# Shaping a minibinder for a nucleotidyltransferase domain

The starting design is a 77-residue minibinder that lays its fourth strand alongside a strand of its target, a nucleotidyltransferase domain-containing protein from Eubacteriales. Every structure and binding outcome here is computed, not measured.

Target: MNLDLLPVSDISTLTLPKRFPEALQEALTKIDAHHKEMGLVYVCLFGSAARGEAEFGSDLDLLLLTNSESEKEVRLKVLEYEIGDDTSYVPVQVTVRRLCRFLDPESDVCGFNASIAPDLIVLRRYDDDSL

Starting design: RRLRRPVARFRFRDEDGNVGRVEVYVRRNYFVVAVYNPERGTLRLYPVRAPRSETNPRTIRRIVERVLRRRLGAVLV

Co-folded model of the target and the binder:
Amino acid sequence: MNLDLLPVSDISTLTLPKRFPEALQEALTKIDAHHKEMGLVYVCLFGSAARGEAEFGSDLDLLLLTNSESEKEVRLKVLEYEIGDDTSYVPVQVTVRRLCRFLDPESDVCGFNASIAPDLIVLRRYDDDSL
Amino acid sequence: RRLRRPVARFRFRDEDGNVGRVEVYVRRNYFVVAVYNPERGTLRLYPVRAPRSETNPRTIRRIVERVLRRRLGAVLV
Repeated sequence: MNLDLLPVSDISTLTLPKRFPEALQEALTKIDAHHKEMGLVYVCLFGSAARGEAEFGSDLDLLLLTNSESEKEVRLKVLEYEIGDDTSYVPVQVTVRRLCRFLDPESDVCGFNASIAPDLIVLRRYDDDSL
Repeated sequence: RRLRRPVARFRFRDEDGNVGRVEVYVRRNYFVVAVYNPERGTLRLYPVRAPRSETNPRTIRRIVERVLRRRLGAVLV
């Protein structure tokens, strides 16, 4: 998987149910404001929303790829920064992975990365080359 | 440090027998039922409309039970 070859998609190009574009934008606004603190490099959409198959009751499935050494600490920041909390009552699933482990096929023990890779849509690519 | 403490914590068992954790946070106009799936390391956030005056433990437990049952087919342990 070479995430740099994927275009960064705008929300307006996605096929989403009512309220999902607003919910996604609300989450992305908070992610943008805090991406450096979370060490984020990519934010991707996956699951039914990425496939254009989301219905009411579906989750917004976000993948946050980080250079942070601790996925747990990034998940705590998601809660601290209220990312996905008030998203027009659209449930948000936040999955955090270290970028280096996401790109390493040997780290994908349960096959999760492989299962979502065909559907990934890159929503953000942060140019964070410095520590 | 800046994260407000959850008002309730629970453990649940899903249909596969896996044990996960739930924490409930109070926001301005709603509760956030934060469900951790340890098998996948994922966090699911379920906003639930409720007045802040309904923060008693019995009401919070019922909300959590409904979310777990409806969304995950899971039960509290």

Binder L43 and L45 form backbone hydrogen bonds with target V94 and V92. Around this pairing, the binder meets the target's helical L79, acidic loop residues E82 and D85, and aromatic Y89. Each round makes substitutions in the working design, the best binder so far.

## Round 1

Do Y to D at position 36 and R to S at position 44 raise binding? Y36, in strand 3, has no steady target contact; R44, in strand 4, engages target D59 and Q93.

They do, by a large predicted margin, and both are carried forward. D36 forms a salt bridge with target R75, S44 keeps a hydrogen bond to Q93, and binder G41 gains a backbone bond to target V96. Charge pairing and a longer strand pairing probably outweigh the lost contacts, though neither substitution is tested alone.

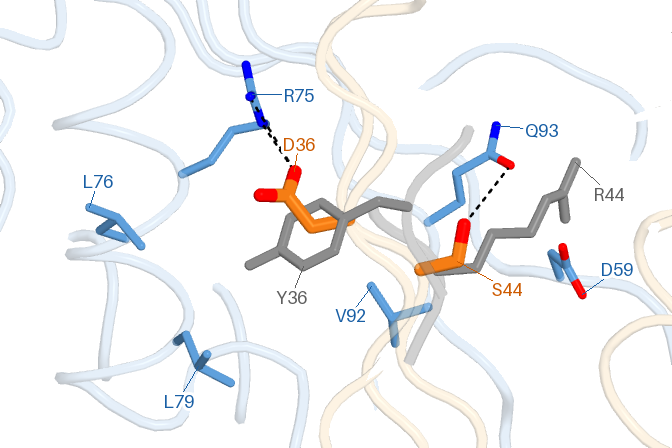
Y to D at position 36 and R to S at position 44, old side chains gray and new orange, with target residues including D59, R75 and Q93 in blue. In every panel, a dashed line is a polar contact in that particular model; the text goes by what most predictions agree on, which may be fewer bonds.

## Round 2

D36 pairs with target R75, and L43, in strand 4, rests against target V78 and L79. After D to Y at position 36 and L to S at position 43, is binding more or less avid?

Far less avid, the prediction suggests, and the working design stays. No reliable pose emerges. Removing a salt bridge and a hydrophobic anchor together is the likely cost.

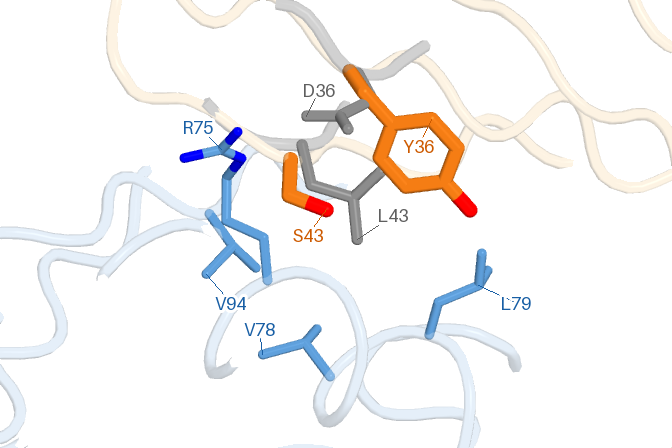
D to Y at position 36 and L to S at position 43, overlaid on the earlier pose by target R75, V78 and L79.

## Round 3

Is binding preserved with L to R at position 43 and Y to H at position 46? Both lie in strand 4, where L43 covers target V78 and L79, and Y46 meets target P91.

No, predicted binding is greatly reduced, and neither is kept. The variant cannot be placed confidently. Arginine plausibly suits the nonpolar patch poorly, though the histidine may contribute.

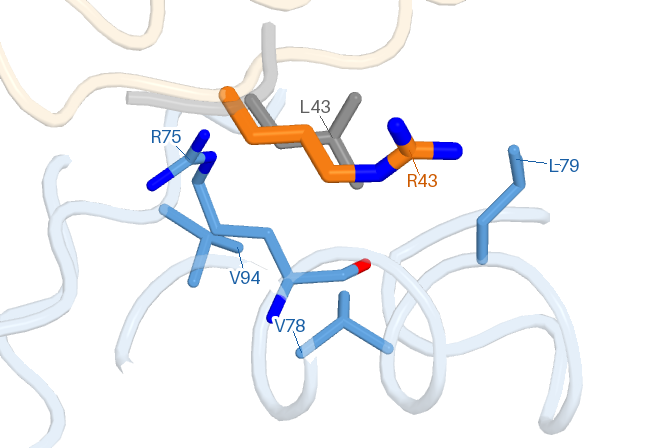
L to R at position 43, overlaid on the earlier pose by target R75, V78, L79 and V94.

## Round 4

Do the loop substitutions R to H at position 2 and P to W at position 38 raise binding? R2 has no lasting partner, and P38 only grazes target R75.

They do in the model, and both join the working design. H2 hydrogen-bonds to target E82, and binder R27 gains a salt bridge to the same residue. W38 still only grazes R75, so the benefit may arise around E82.

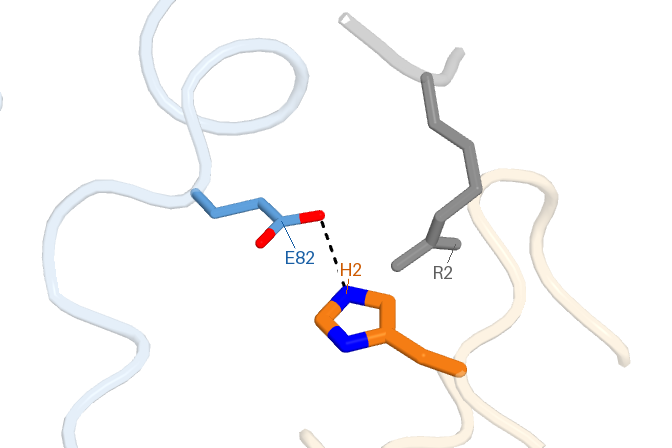
R to H at position 2 beside target E82, with the old binder overlaid on the new pose.

## Round 5

L45, in strand 4, contacts target G84 and V92, while helix residue R71 engages target G57, D59 and P91. After L to Y at position 45 and R to I at position 71, does the binder hold more or less avidly?

Much less avidly, by prediction, so both are dropped. With no dependable pose, the cause is uncertain: tyrosine may crowd the strand pairing, and isoleucine cannot replace arginine's polar bonds.

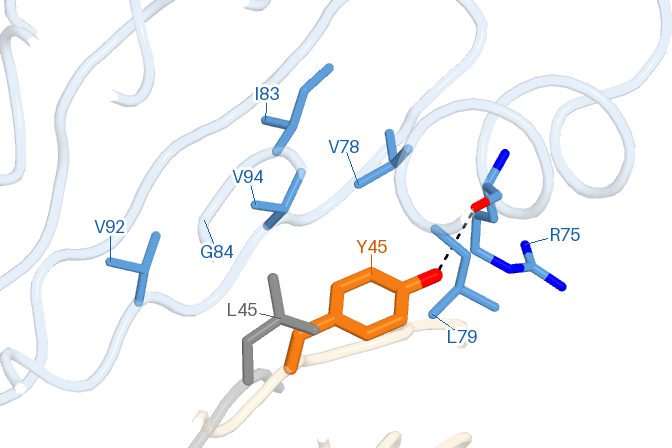
L to Y at position 45 among target L79, I83, G84 and V92.

## Round 6

Is binding preserved with E to R at position 23 and R to E at position 58? E23, in strand 2, brushes target L79; R58, in the helix, has no steady contact.

Yes, predicted binding is essentially preserved, and the working design stands. R23 settles against L79, E58 stays unengaged, and binder H2 loses its bond to target E82. That bond alone therefore seems dispensable.

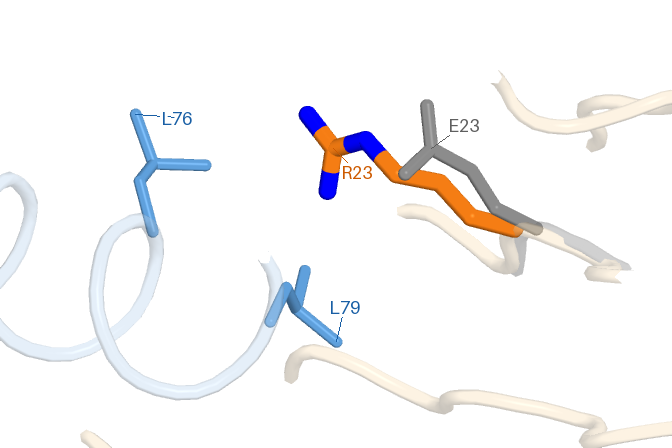
E to R at position 23 near target L76 and L79.

## Round 7

Loop residue R27 forms salt bridges with target E82 and D85, and R49, in strand 4, leans on target Y89. Do R to M at position 27 and R to K at position 49 raise binding?

They don't; they sharply lower predicted binding and are discarded. K49 still meets Y89, but M27 hardly reaches D85, and binder H2 releases E82. Losing the positive charge facing this acidic loop is the likelier cause.

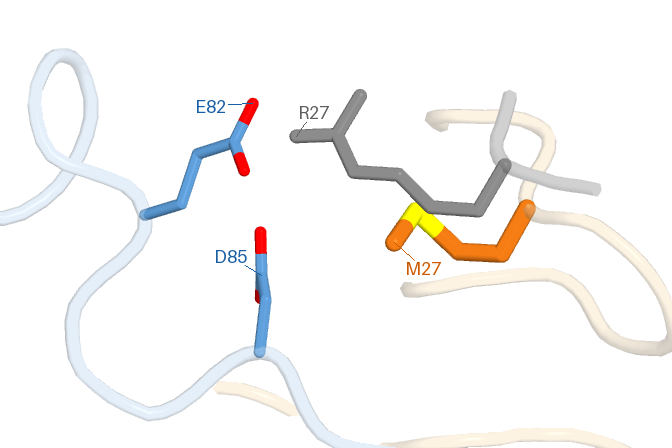
R to M at position 27 beside target E82 and D85.

## Round 8

After N to D at position 29 and R to K at position 71, is binding more or less avid? Loop residue N29 skims target Y89; R71 holds target G57, D59 and P91.

Far less avid, as computed, and neither is retained. D29 still skims Y89, K71 merely brushes G57, and binder H2 and R27 lose their bonds to target E82. Lysine keeps the charge but apparently cannot mimic arginine's broad hydrogen-bonding tip. The added acid may also hurt.

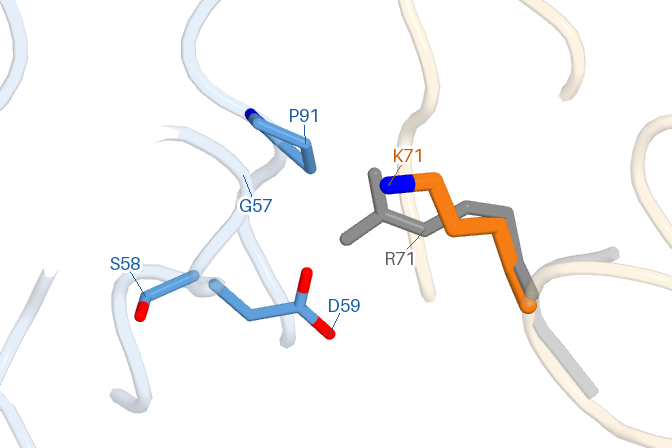
R to K at position 71 near target G57, D59 and P91.

## Round 9

Does binding survive D to F at position 36 and P to Q at position 47? D36 pairs with target R75, and P47, in strand 4, nestles against target Y89 and V90.

Predicted binding is much reduced, so the working design remains. F36 lies against target L76 and L79, and Q47 hydrogen-bonds to the backbone of target G84 and D86. These new contacts seemingly fail to repay the lost salt bridge and proline packing.

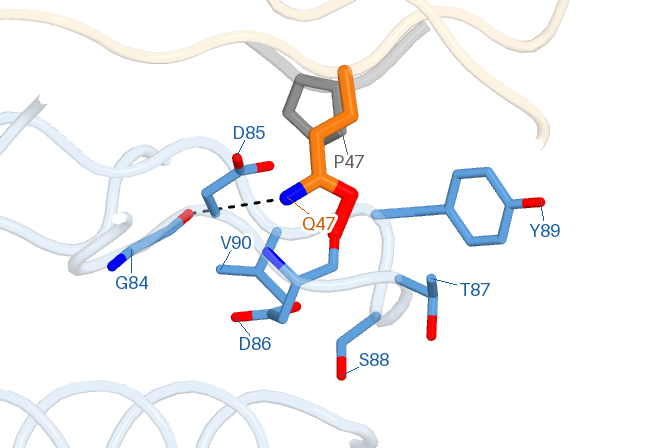
P to Q at position 47 beside target G84, D86, Y89 and V90.

## Round 10

Do D to E at position 36 and L to M at position 43 raise binding? The aspartate bridges to target R75; the leucine contacts target V78, L79 and V94.

They don't; modelled binding falls steeply, and both are set aside. The pose shifts, E36 finds no steady partner, and M43 lies against R75 without the backbone bond to V94. Side-chain length and shape appear to matter even when charge and hydrophobicity are conserved.

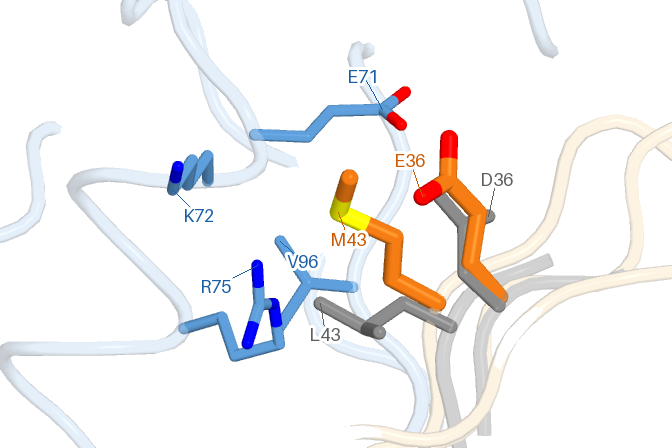
D to E at position 36 and L to M at position 43 near target R75 and V96, with the old binder overlaid on the new pose.

## Round 11

In strand 4, G41 pairs with the backbone of target V96, while T42 touches target Q93 and hydrogen-bonds to T95. After G to W at position 41 and T to H at position 42, is binding more or less avid?

It is expected to be far less avid, and neither is adopted. No trustworthy pose is found. Two bulky rings may obstruct the close approach of the strands.

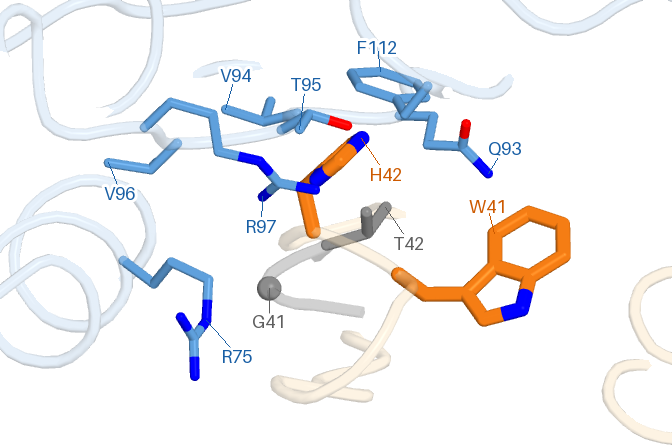
G to W at position 41 and T to H at position 42, overlaid on the earlier pose by target Q93, T95 and V96.

## Round 12

Is binding preserved with W to P at position 38 and L to I at position 45? W38 grazes target R75, and L45 contacts target G84 and V92.

Yes, it is about level in the prediction, and the working design is unchanged. P38 also grazes R75, and I45 keeps leucine's packing and backbone bond. Position 45 seems to accept a similar aliphatic residue, and tryptophan probably contributes little in round 4.

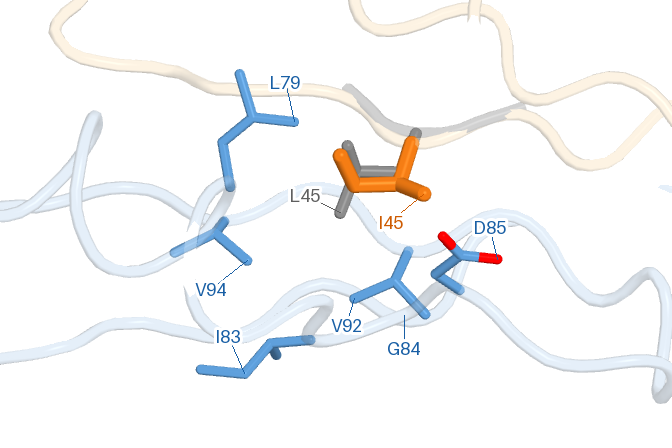
L to I at position 45 among target L79, G84 and V92.

## Round 13

Do R to A at position 40 and T to I at position 42 raise binding? Loop residue R40 bonds through its backbone to target R97; T42 meets target Q93 and T95.

They don't; computed binding drops greatly, and both are left behind. A40 keeps its backbone bond and I42 still touches Q93, but the T95 hydrogen bond disappears, as does the bond from binder G41 to target V96. Threonine's hydroxyl may secure this end of the pairing.

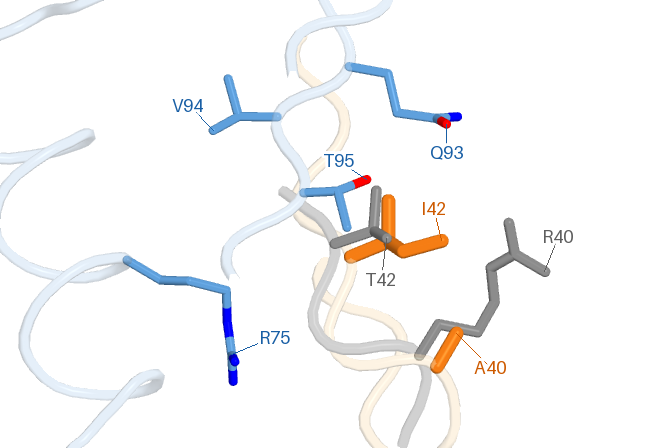
R to A at position 40 and T to I at position 42 near target Q93 and T95.

## Round 14

G41 and T42 hydrogen-bond to target V96 and T95, respectively. After G to F at position 41 and T to N at position 42, does the binder hold more or less avidly?

Much less avidly, the model suggests, so neither is kept. The binder shifts and both bonds vanish, leaving F41 brushing target R75 and N42 skimming the target strand. Aromatic bulk, the loss of threonine, or both could be responsible.

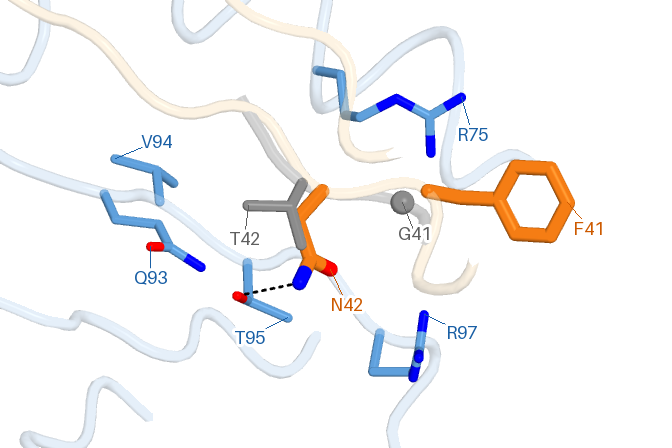
G to F at position 41 and T to N at position 42 near target R75, Q93 and T95.

## Round 15

Is binding preserved with R to E at position 4 and G to K at position 41? Loop residue R4 lightly touches target E80 and E82; G41 pairs with target V96.

No, predicted binding is reduced, and the pair is dropped. K41 retains the backbone bond and adds a salt bridge to target E71, but E4 sits near the like-charged E82. Repulsion plausibly explains the decline, and strand pairing evidently does not require glycine.

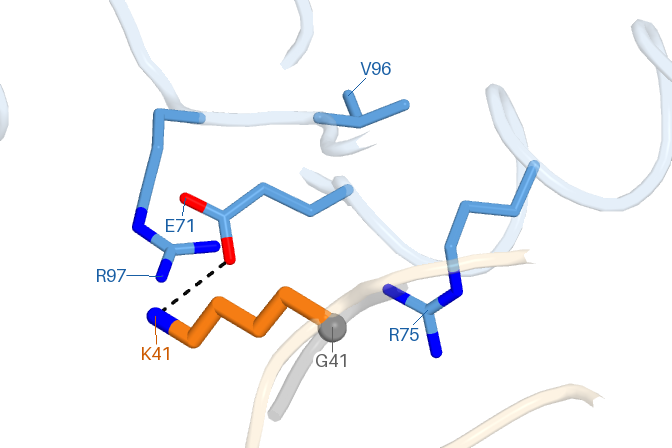
G to K at position 41 beside target E71, V96 and R97.

## Round 16

Do L to V at position 43 and V to A at position 48, both in strand 4, raise binding? L43 engages target V78, L79 and V94, while V48 scarcely meets target Y89.

They don't; predicted binding is far lower, and the working design stays. V43 touches target R75 instead of leucine's partners, and A48 has no steady contact. Valine is probably too short for the hydrophobic patch, though alanine could also weaken the strand.

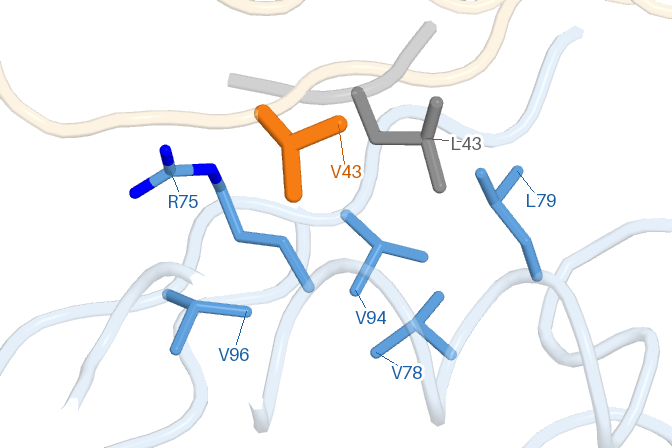
L to V at position 43 among target R75, V78, L79 and V94.

## What does this target want from a binder?

The best design comes from round 4 and is predicted to bind far better than the start. It carries H2, D36, W38 and S44.

Final design: RHLRRPVARFRFRDEDGNVGRVEVYVRRNYFVVAVDNWERGTLSLYPVRAPRSETNPRTIRRIVERVLRRRLGAVLV

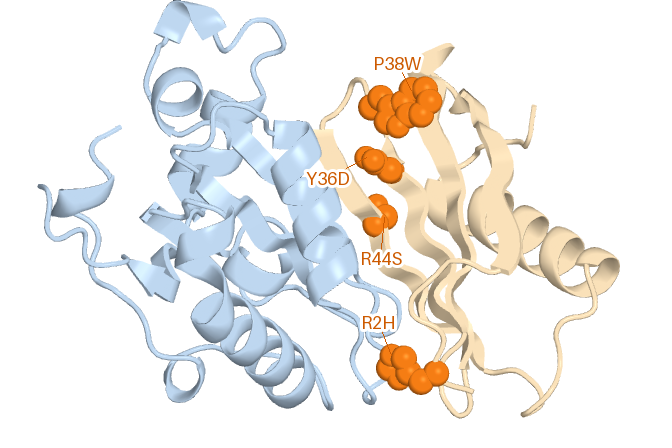
The final complex, target pale blue and binder pale orange, with side chains that differ from the start as orange spheres.

The predictions favor a paired strand, with binder positions 41, 43 and 45 bonded to the backbone of target V96, V94 and V92. Along it they favor threonine at 42 for target T95, leucine at 43 for target V78 and L79, leucine or isoleucine at 45, and proline at 47 against target Y89.

Around that strand, they favor complementary charges of the proper shape: binder D36 for target R75, binder R27 for target E82 and D85, and binder R71 for target D59 and the G57 backbone.

They disfavor replacing binder L43, adding aromatic bulk at 41 or 45, placing an acid near target E82, and assuming that a conserved charge suffices at 36 or 71. Because the substitutions come in pairs, each single-position preference remains an inference.